The target was Cupin, with the sequence: MARVYQREDWARHPTRQSGEWEGGEANVTVILHDSVDAGAGPRLHTHPYPETFIIEAGRAVFTVGDEELEAGPGQILVVPANTPHKFRTLGPMKSIHIHANPKFDTRWLE

The starting antibody Fv, with VH and VL each numbered sequentially: VH: QVQLVQSGAEVKKPGASVKVSCKAFGYTFTDLPIHWVRQAPGQGLEWVGWIYPKTGWTNYAQKFQGRVTMTRDTSISTAYMELSRLRSDDTAVYYCARDDLKLPAFDIWGQGTMVTVSS VL: DIQMTQSPSSVSASVGDRVTIACRASESVIYQLNWYQQRPGKAPQLLIYAADNLHSGVPSRFSGSGSGTDFTLTINSLQPEDFATYYCQQQFWEHLTFGGGTKLEIK

Here is the predicted structure of the unmutated complex.
């Protein structure tokens, strides 16, 4: 039986289109990322699963393993499991981050 | 027992530099980052930056960029924070804290070092 | 940098009361929100990490909740030793930030 999850029930930021949904039995966890500042991004970390970044608007520099690369609208970036990564926005950015896991599992390196 | 022990209080004049030490006991010093946090009298906590002792890598809050230098000596399990070109509003208690990355959180704090900047 | 807003800035309460303290982040920190207690003249001590996990040795009258941008620290049945200042702190973004603090005073 299909399940419908209303955005307003899980993505509740008062002024932006952002939120986090731990999908459980759907086997994915989704972040709607909506950042207004340049230089925003998480500390260096890994996940025991792949993470997919879908860039809808804006640009960011990603550190993935030993590489740095810039990603922007129309691109999908996939970080393999157990790969150190972080990103820093270059300005306002909207993206969808998909964790291949029922819930967040983050291993911090910084 | 795990603890962080800091150097004693300092009194400095504006324009000088201060170097505060933080010695780690009871765990492998190189395994976890050391953060520095300050607190001006009657004020809240302010993050200054971190150093990862294994690599010597650092990250500083924007406010302190260019004035703060964090170093370590792994042979004596000691982290250092040096703040230069001191101003009267740098008067604060400076804490070091261990970041237990499994939490993550600052699970062990030093006792604090009072730095007073006055002419 | 991510702004962390605590409310109230101070609260006056009696032993046995229930107190809640709010912390709001300007950007989502997901679950990476910590709470510290600072008694006068002492270093801060960790109470709660990752939004709702009690640190070892912290009494069960303390609890945390929230995710994303809105977080709450609750203290049930206040004890005399709980009169202190409480700070939230995000640890998701590269530059860590603290809330402004909430001073809990005896009424």
């Amino acid at each position: 039986m299909a399940r419908v999850y209303q955005r307003e029930d899980w993505a509740r930021h008062p002024t932006r289109q952002s939120g986090e949904w731990e999908g459980g039995e759907a086997n994915v966890t989704v972040i709607l990322h909506d950042s207004v500042d340049a230089g925003a991004g998480p500390r260096l970390h890994t996940h025991p699963y792949p993470e997919t970044f879908i860039i809808e608007a804006g640009r960011a520099v990603f550190t993935v393993g030993d590489e740095e690369l810039e990603a922007g609208p129309g691109q999908i970036l996939v970080v393999p499991a157990n790969t150190p990564h972080k990103f820093r926005t270059l300005g306002p950015m909207k993206s969808i981050h998909i964790h291949a896991n029922p819930k967040f599992d983050t291993r911090w390196l910084e | 027992q795990v603890q962080l022990v800091q150097s004693g209080a300092e009194v400095k004049k504006p324009g000088a530099s201060v170097k505060v030490s933080c010695k780690a006991f009871g765990y492998t010093f190189t395994d976890l980052p050391i953060h520095w946090v300050r607190q001006a009298p009657g004020q809240g906590l302010e993050w200054v930056g971190w150093i990862y002792p294994k690599t010597g890598w650092t990250n500083y809050a924007q406010k302190f960029q260019g004035r703060v230098t964090m170093t370590r000596d792994t042979s004596i399990s000691t982290a250092y924070m040096e703040l230069s070109r001191l101003r009267s509003d740098d008067t604060a208690v400076y804490y070091c804290a261990r970041d237990d990355l499994k939490l993550p959180a600052f699970d062990i704090w030093g006792q604090g070092t009072m730095v007073t900047v006055s002419s | 940098d991510i702004q962390m807003t605590q409310s109230p800035s101070s609260v006056s309460a009696s032993v046995g009361d229930r107190v809640t303290i709010a912390c709001r982040a300007s950007e989502s920190v997901i679950y990476q929100l910590n709470w510290y207690q600072q008694r006068p003249g002492k270093a801060p001590q960790l109470l709660i990490y990752a939004a709702d996990n009690l640190h070892s040795g912290v009494p069960s009258r303390f609890s945390g909740s929230g995710s994303g941008t809105d977080f709450t620290l609750t203290i049930n049945s206040l004890q005399p030793e709980d009169f202190a200042t409480y700070y939230c702190q995000q640890q998701f973004w590269e530059h860590l930030t603290f809330g402004g603090g909430t001073k809990l005073e005896i009424k």

All structures and changes in binding were predicted, not measured.

VL I30T left the predicted hold on the target far looser than that of the starting design. VL Ile30 had rested against target Glu20 and Phe104. The candidate could not be placed reliably, but the shorter, more polar threonine presumably covered that patch less well.

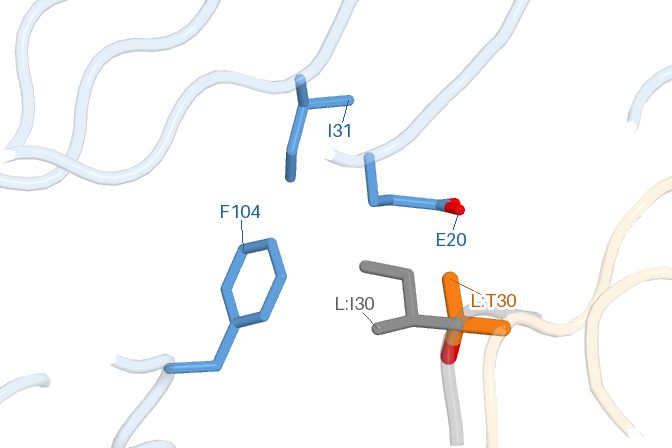
VL I30T beside target Glu20, Ile31 and Phe104, with the old side chain gray, the new one orange and target residues blue. Dashes in these pictures mark polar contacts in a single prediction; the text follows the consensus of the predictions, so the two can differ.

After VL Q32F, modelled binding was far worse than that of the working design, still the starting sequence. VL Gln32 had leaned on target Trp108. No dependable structure emerged, so crowding by the rigid phenyl ring was only a possible explanation.

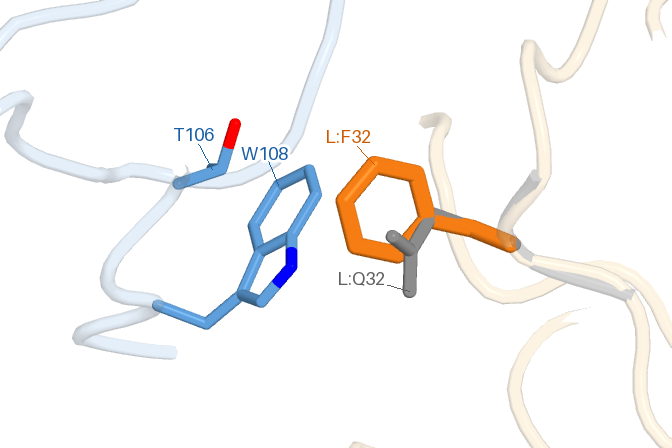
VL Q32F, laid onto the earlier design's pose, near target Thr106 and Trp108.

With VH W50R+P104Q, computed affinity sank far below that of the working design. VH Trp50 had lain against target Glu110, and VH Pro104 against target Trp108. Both rings gave way to flexible polar side chains, but the binding mode was uncertain and neither replacement could be blamed alone.

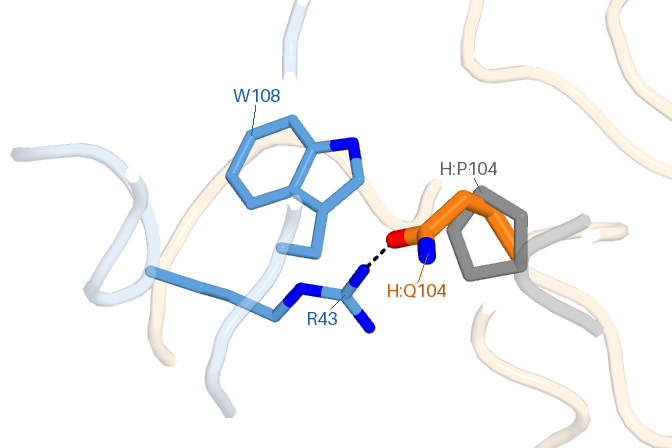
VH P104Q near target Arg43 and Trp108.

When VH Y52N was applied, predicted binding went up, and this candidate became the working design. Neither tyrosine nor asparagine at this CDR-H2 position made lasting contact with the target, so the contacts did not explain the gain.

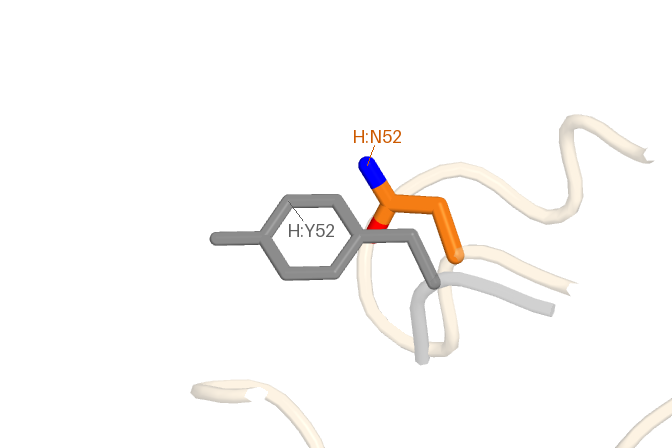
VH Y52N, with no target residue close enough to be drawn.

VH P104V + VL Y31H was computed to be strongly unfavorable for binding. VH Pro104 had contacted target Trp108, while VL Tyr31 had hydrogen-bonded to target Glu22 and rested against it and Phe104. Without a trustworthy model of the complex, the loss could not be traced to either site.

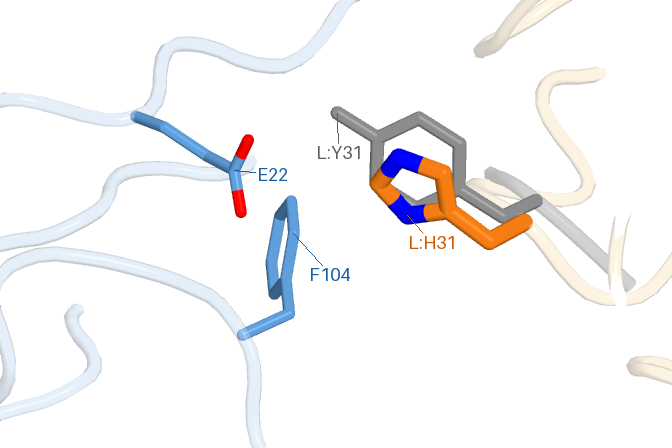
VL Y31H near target Glu22 and Phe104.

VL Q32V+Q91A tightened the predicted hold, and both replacements were carried forward. VL Val32 kept the contact with target Trp108, suggesting that a compact nonpolar group fitted where phenylalanine had not. In the working design VL Gln91 had only grazed target Arg43 and Trp108, whereas Ala91 made a backbone hydrogen bond to that arginine. VL Glu94 also gained a salt bridge to target Lys86. The share of each replacement was unknown.

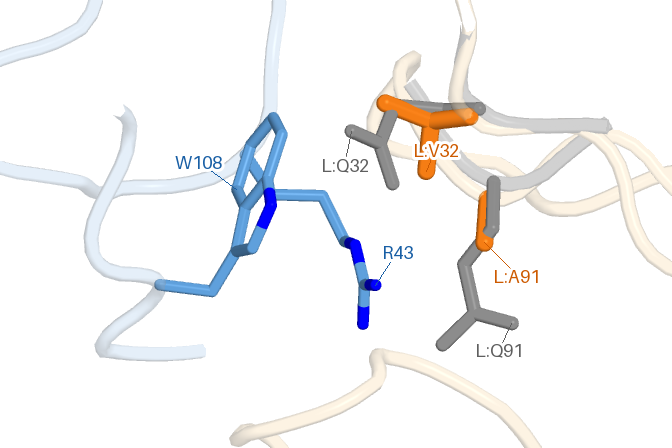
VL Q32V+Q91A near target Arg43 and Trp108.

After VH W57K + VL Y31N+A91G+H95Y, modelled binding was better than that of the working design, and all four replacements were kept. VH Trp57 had had no stable partner, but Lys57 lay against target Glu110 and formed a salt bridge with it, despite the nearby positive charge of target Lys86. VL Asn31 gave up the tyrosine's contact with target Phe104, VL Gly91 kept the backbone bond to target Arg43, and VL Tyr95 brushed target Gly39. VL Glu94 also no longer sat near the like-charged target Glu110. Better charge pairing plausibly helped, although no replacement was isolated.

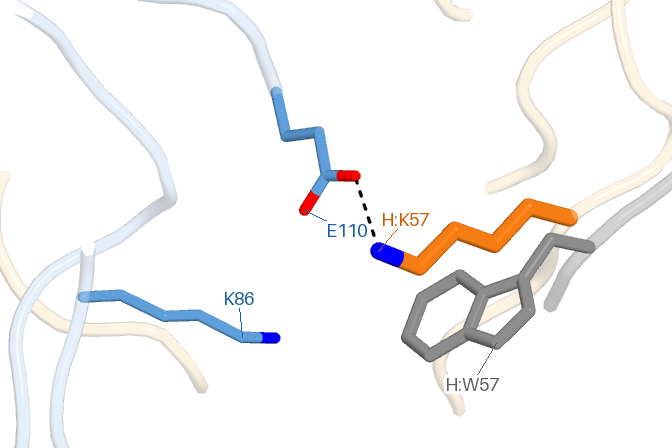
VH W57K near target Lys86 and Glu110.

With VH N52S+P104A + VL I30F+G91A, expected affinity fell below that of the working design. VH Ala104 still met target Trp108 but lacked the proline's contact with Arg43. VL Phe30 added target Ile31 to the isoleucine's partners, while contacts at VH 52 and VL 91 were unchanged. Elsewhere, VL Phe92 reached target Phe104 and VL Trp93 lost target Ala40. The new packing apparently did not make up for the losses.

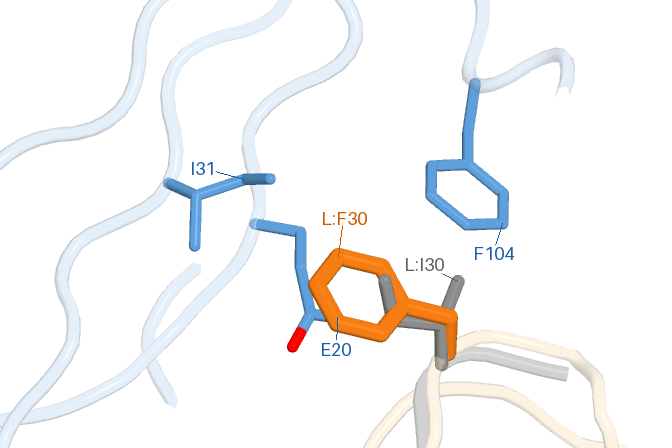
VL I30F near target Glu20, Ile31 and Phe104.

When VH D99Y + VL S28T was applied, predicted binding went down. VH Asp99 had formed a salt bridge with target Arg43, whereas the neutral tyrosine only skimmed that residue and Glu110. VL Thr28 kept the serine's hydrogen bond to target Glu20 and added packing there. The bonds from VL Gly91 to target Arg43 and from VL Glu94 to target Lys86 disappeared. Depriving the arginine of its partners seemed the likeliest cost.

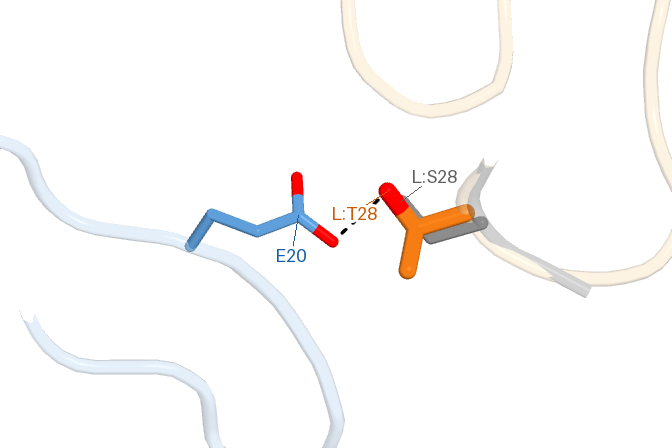
VL S28T beside target Glu20.

VH K57F+L101F + VL G91A+Y95T had a strongly unfavorable computed effect on binding. VH Phe57 lost the lysine's salt bridge to target Glu110. VH Leu101 had spanned target Trp108, Leu109 and Glu110, but Phe101 met only the tryptophan. VL Ala91 retained its backbone bond, and VL Thr95 lost a faint contact with target Gly39. VL Glu94 settled against target Arg43 but also approached the negative Glu110. Together, these changes suggested a poorer fit around the end of the target chain.

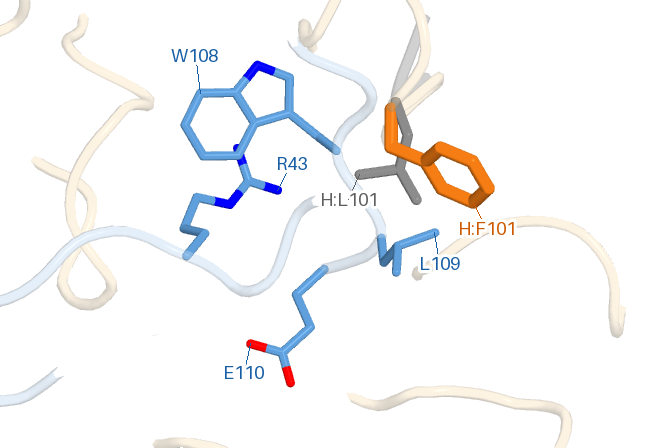
VH L101F near target Arg43, Trp108, Leu109 and Glu110.

VL G91Q+E94D left the modelled hold looser than that of the working design. Both positions kept their backbone bonds, to target Arg43 and Gly41 respectively. The shorter VL Asp94, however, paired with target Arg88 instead of Lys86 and sat near target Glu110, which may have repelled it. VL Thr69 picked up target His13, but VH Leu101 lost target Trp108 and VL Ser26 lost its backbone bond to target Arg16.

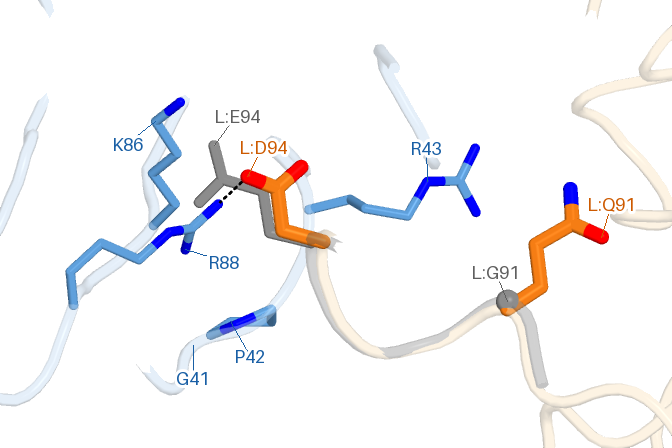
VL G91Q+E94D near target Gly41, Arg43, Lys86 and Arg88.

After VH K57I + VL I30R, predicted binding was far worse than that of the working design. VH Ile57 made no lasting contact where the lysine had paired with target Glu110. VL Arg30 stayed against target Glu20 and Phe104 and added a salt bridge to the glutamate, which apparently did not compensate.

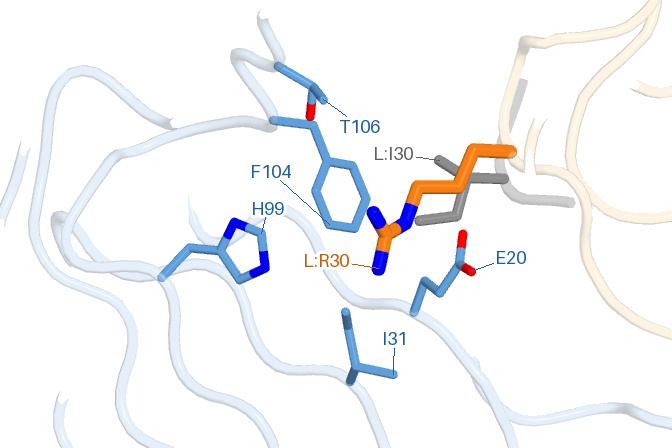
VL I30R near target Glu20, Ile31, His99, Phe104 and Thr106.

With VH L101F + VL F92Y, computed affinity dropped far below that of the working design. This time VH Phe101 kept the leucine's partners, and VL Tyr92 preserved the packing on target Pro42 and Trp108 and the backbone bond to Arg43. Apart from VL Glu94 nearing target Glu110, the contacts offered little explanation. The extra bulk or the added hydroxyl may have been poorly accommodated.

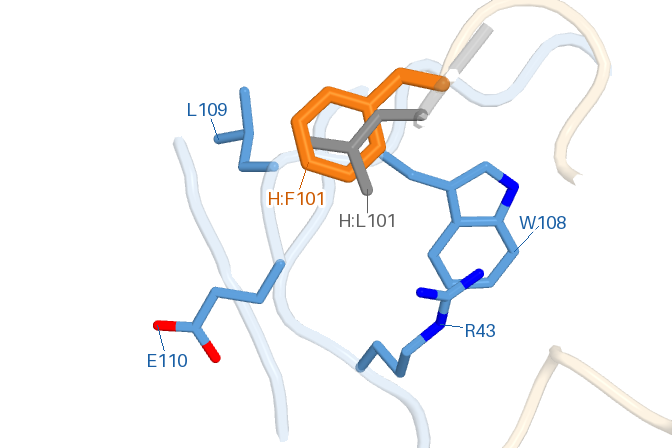
VH L101F beside target Arg43, Trp108, Leu109 and Glu110.

When VL W93V was applied, expected binding went down. The broad indole of VL Trp93 had covered target Ala40, Gly41 and Pro42, whereas valine scarcely reached Gly41 and Arg43. VL Glu94 also lost its backbone bond to target Gly41, suggesting that the tryptophan helped seat CDR-L3 on this loop.

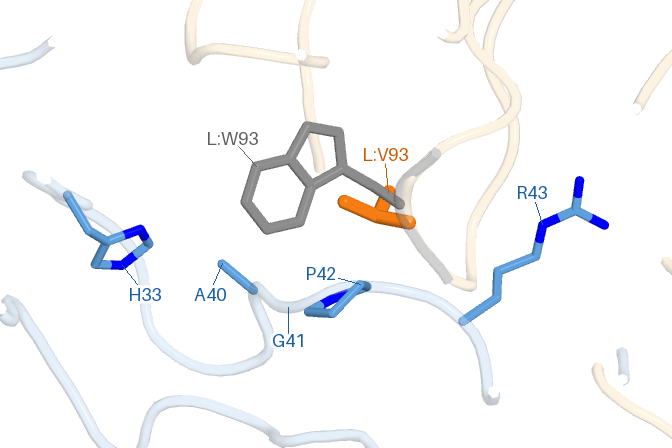
VL W93V near target His33, Ala40, Gly41, Pro42 and Arg43.

VL I30R on its own was predicted to be unfavorable for binding. Like the isoleucine, VL Arg30 touched target Glu20 and Phe104, and it again formed the salt bridge. Partly burying a charge may have cost more than the pairing returned. The loss was smaller than with VH K57I included, which supported a role for VH Lys57.

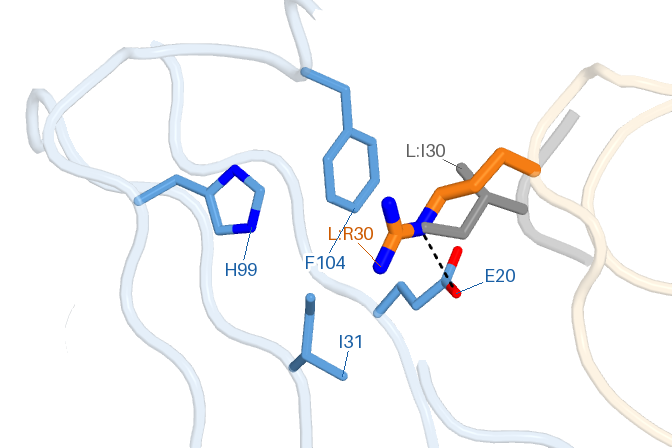
VL I30R beside target Glu20, Ile31, His99 and Phe104.

The best design overall carried VH Y52N+W57K and VL Y31N+Q32V+Q91G+H95Y, and was predicted to bind far better than the start. Its sequence was: VH: QVQLVQSGAEVKKPGASVKVSCKAFGYTFTDLPIHWVRQAPGQGLEWVGWINPKTGKTNYAQKFQGRVTMTRDTSISTAYMELSRLRSDDTAVYYCARDDLKLPAFDIWGQGTMVTVSS VL: DIQMTQSPSSVSASVGDRVTIACRASESVINVLNWYQQRPGKAPQLLIYAADNLHSGVPSRFSGSGSGTDFTLTINSLQPEDFATYYCQQGFWEYLTFGGGTKLEIK

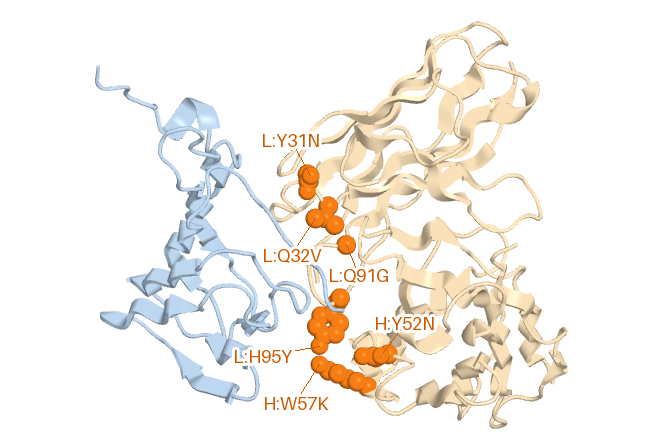
The final complex, with the target pale blue, the binder pale orange and side chains that differ from the start as orange spheres.

The predictions favored a binder that surrounded target Trp108 with nonpolar side chains: VH Leu101 and Pro104, and VL Val32 and Phe92. Along the target loop from Ala40 to Arg43, they favored a large aromatic at VL 93, backbone hydrogen bonds from VL 91, 92 and 94, and an acid at VH 99 facing the arginine. Isoleucine was the preferred residue at VL 30, against target Phe104. Target Glu110 was best met by VH Trp50 and a positive charge at VH 57, while VL Glu94, Glu27 and Ser28 supplied polar partners for target Lys86, Arg16 and Glu20, respectively.

Single replacements argued against threonine or arginine at VL 30, phenylalanine at VL 32 and valine at VL 93. Combined replacements argued, less directly, against removing the charge at VH 57 or 99, replacing VH Pro104, enlarging VH Leu101 or VL Phe92, and shortening VL Glu94.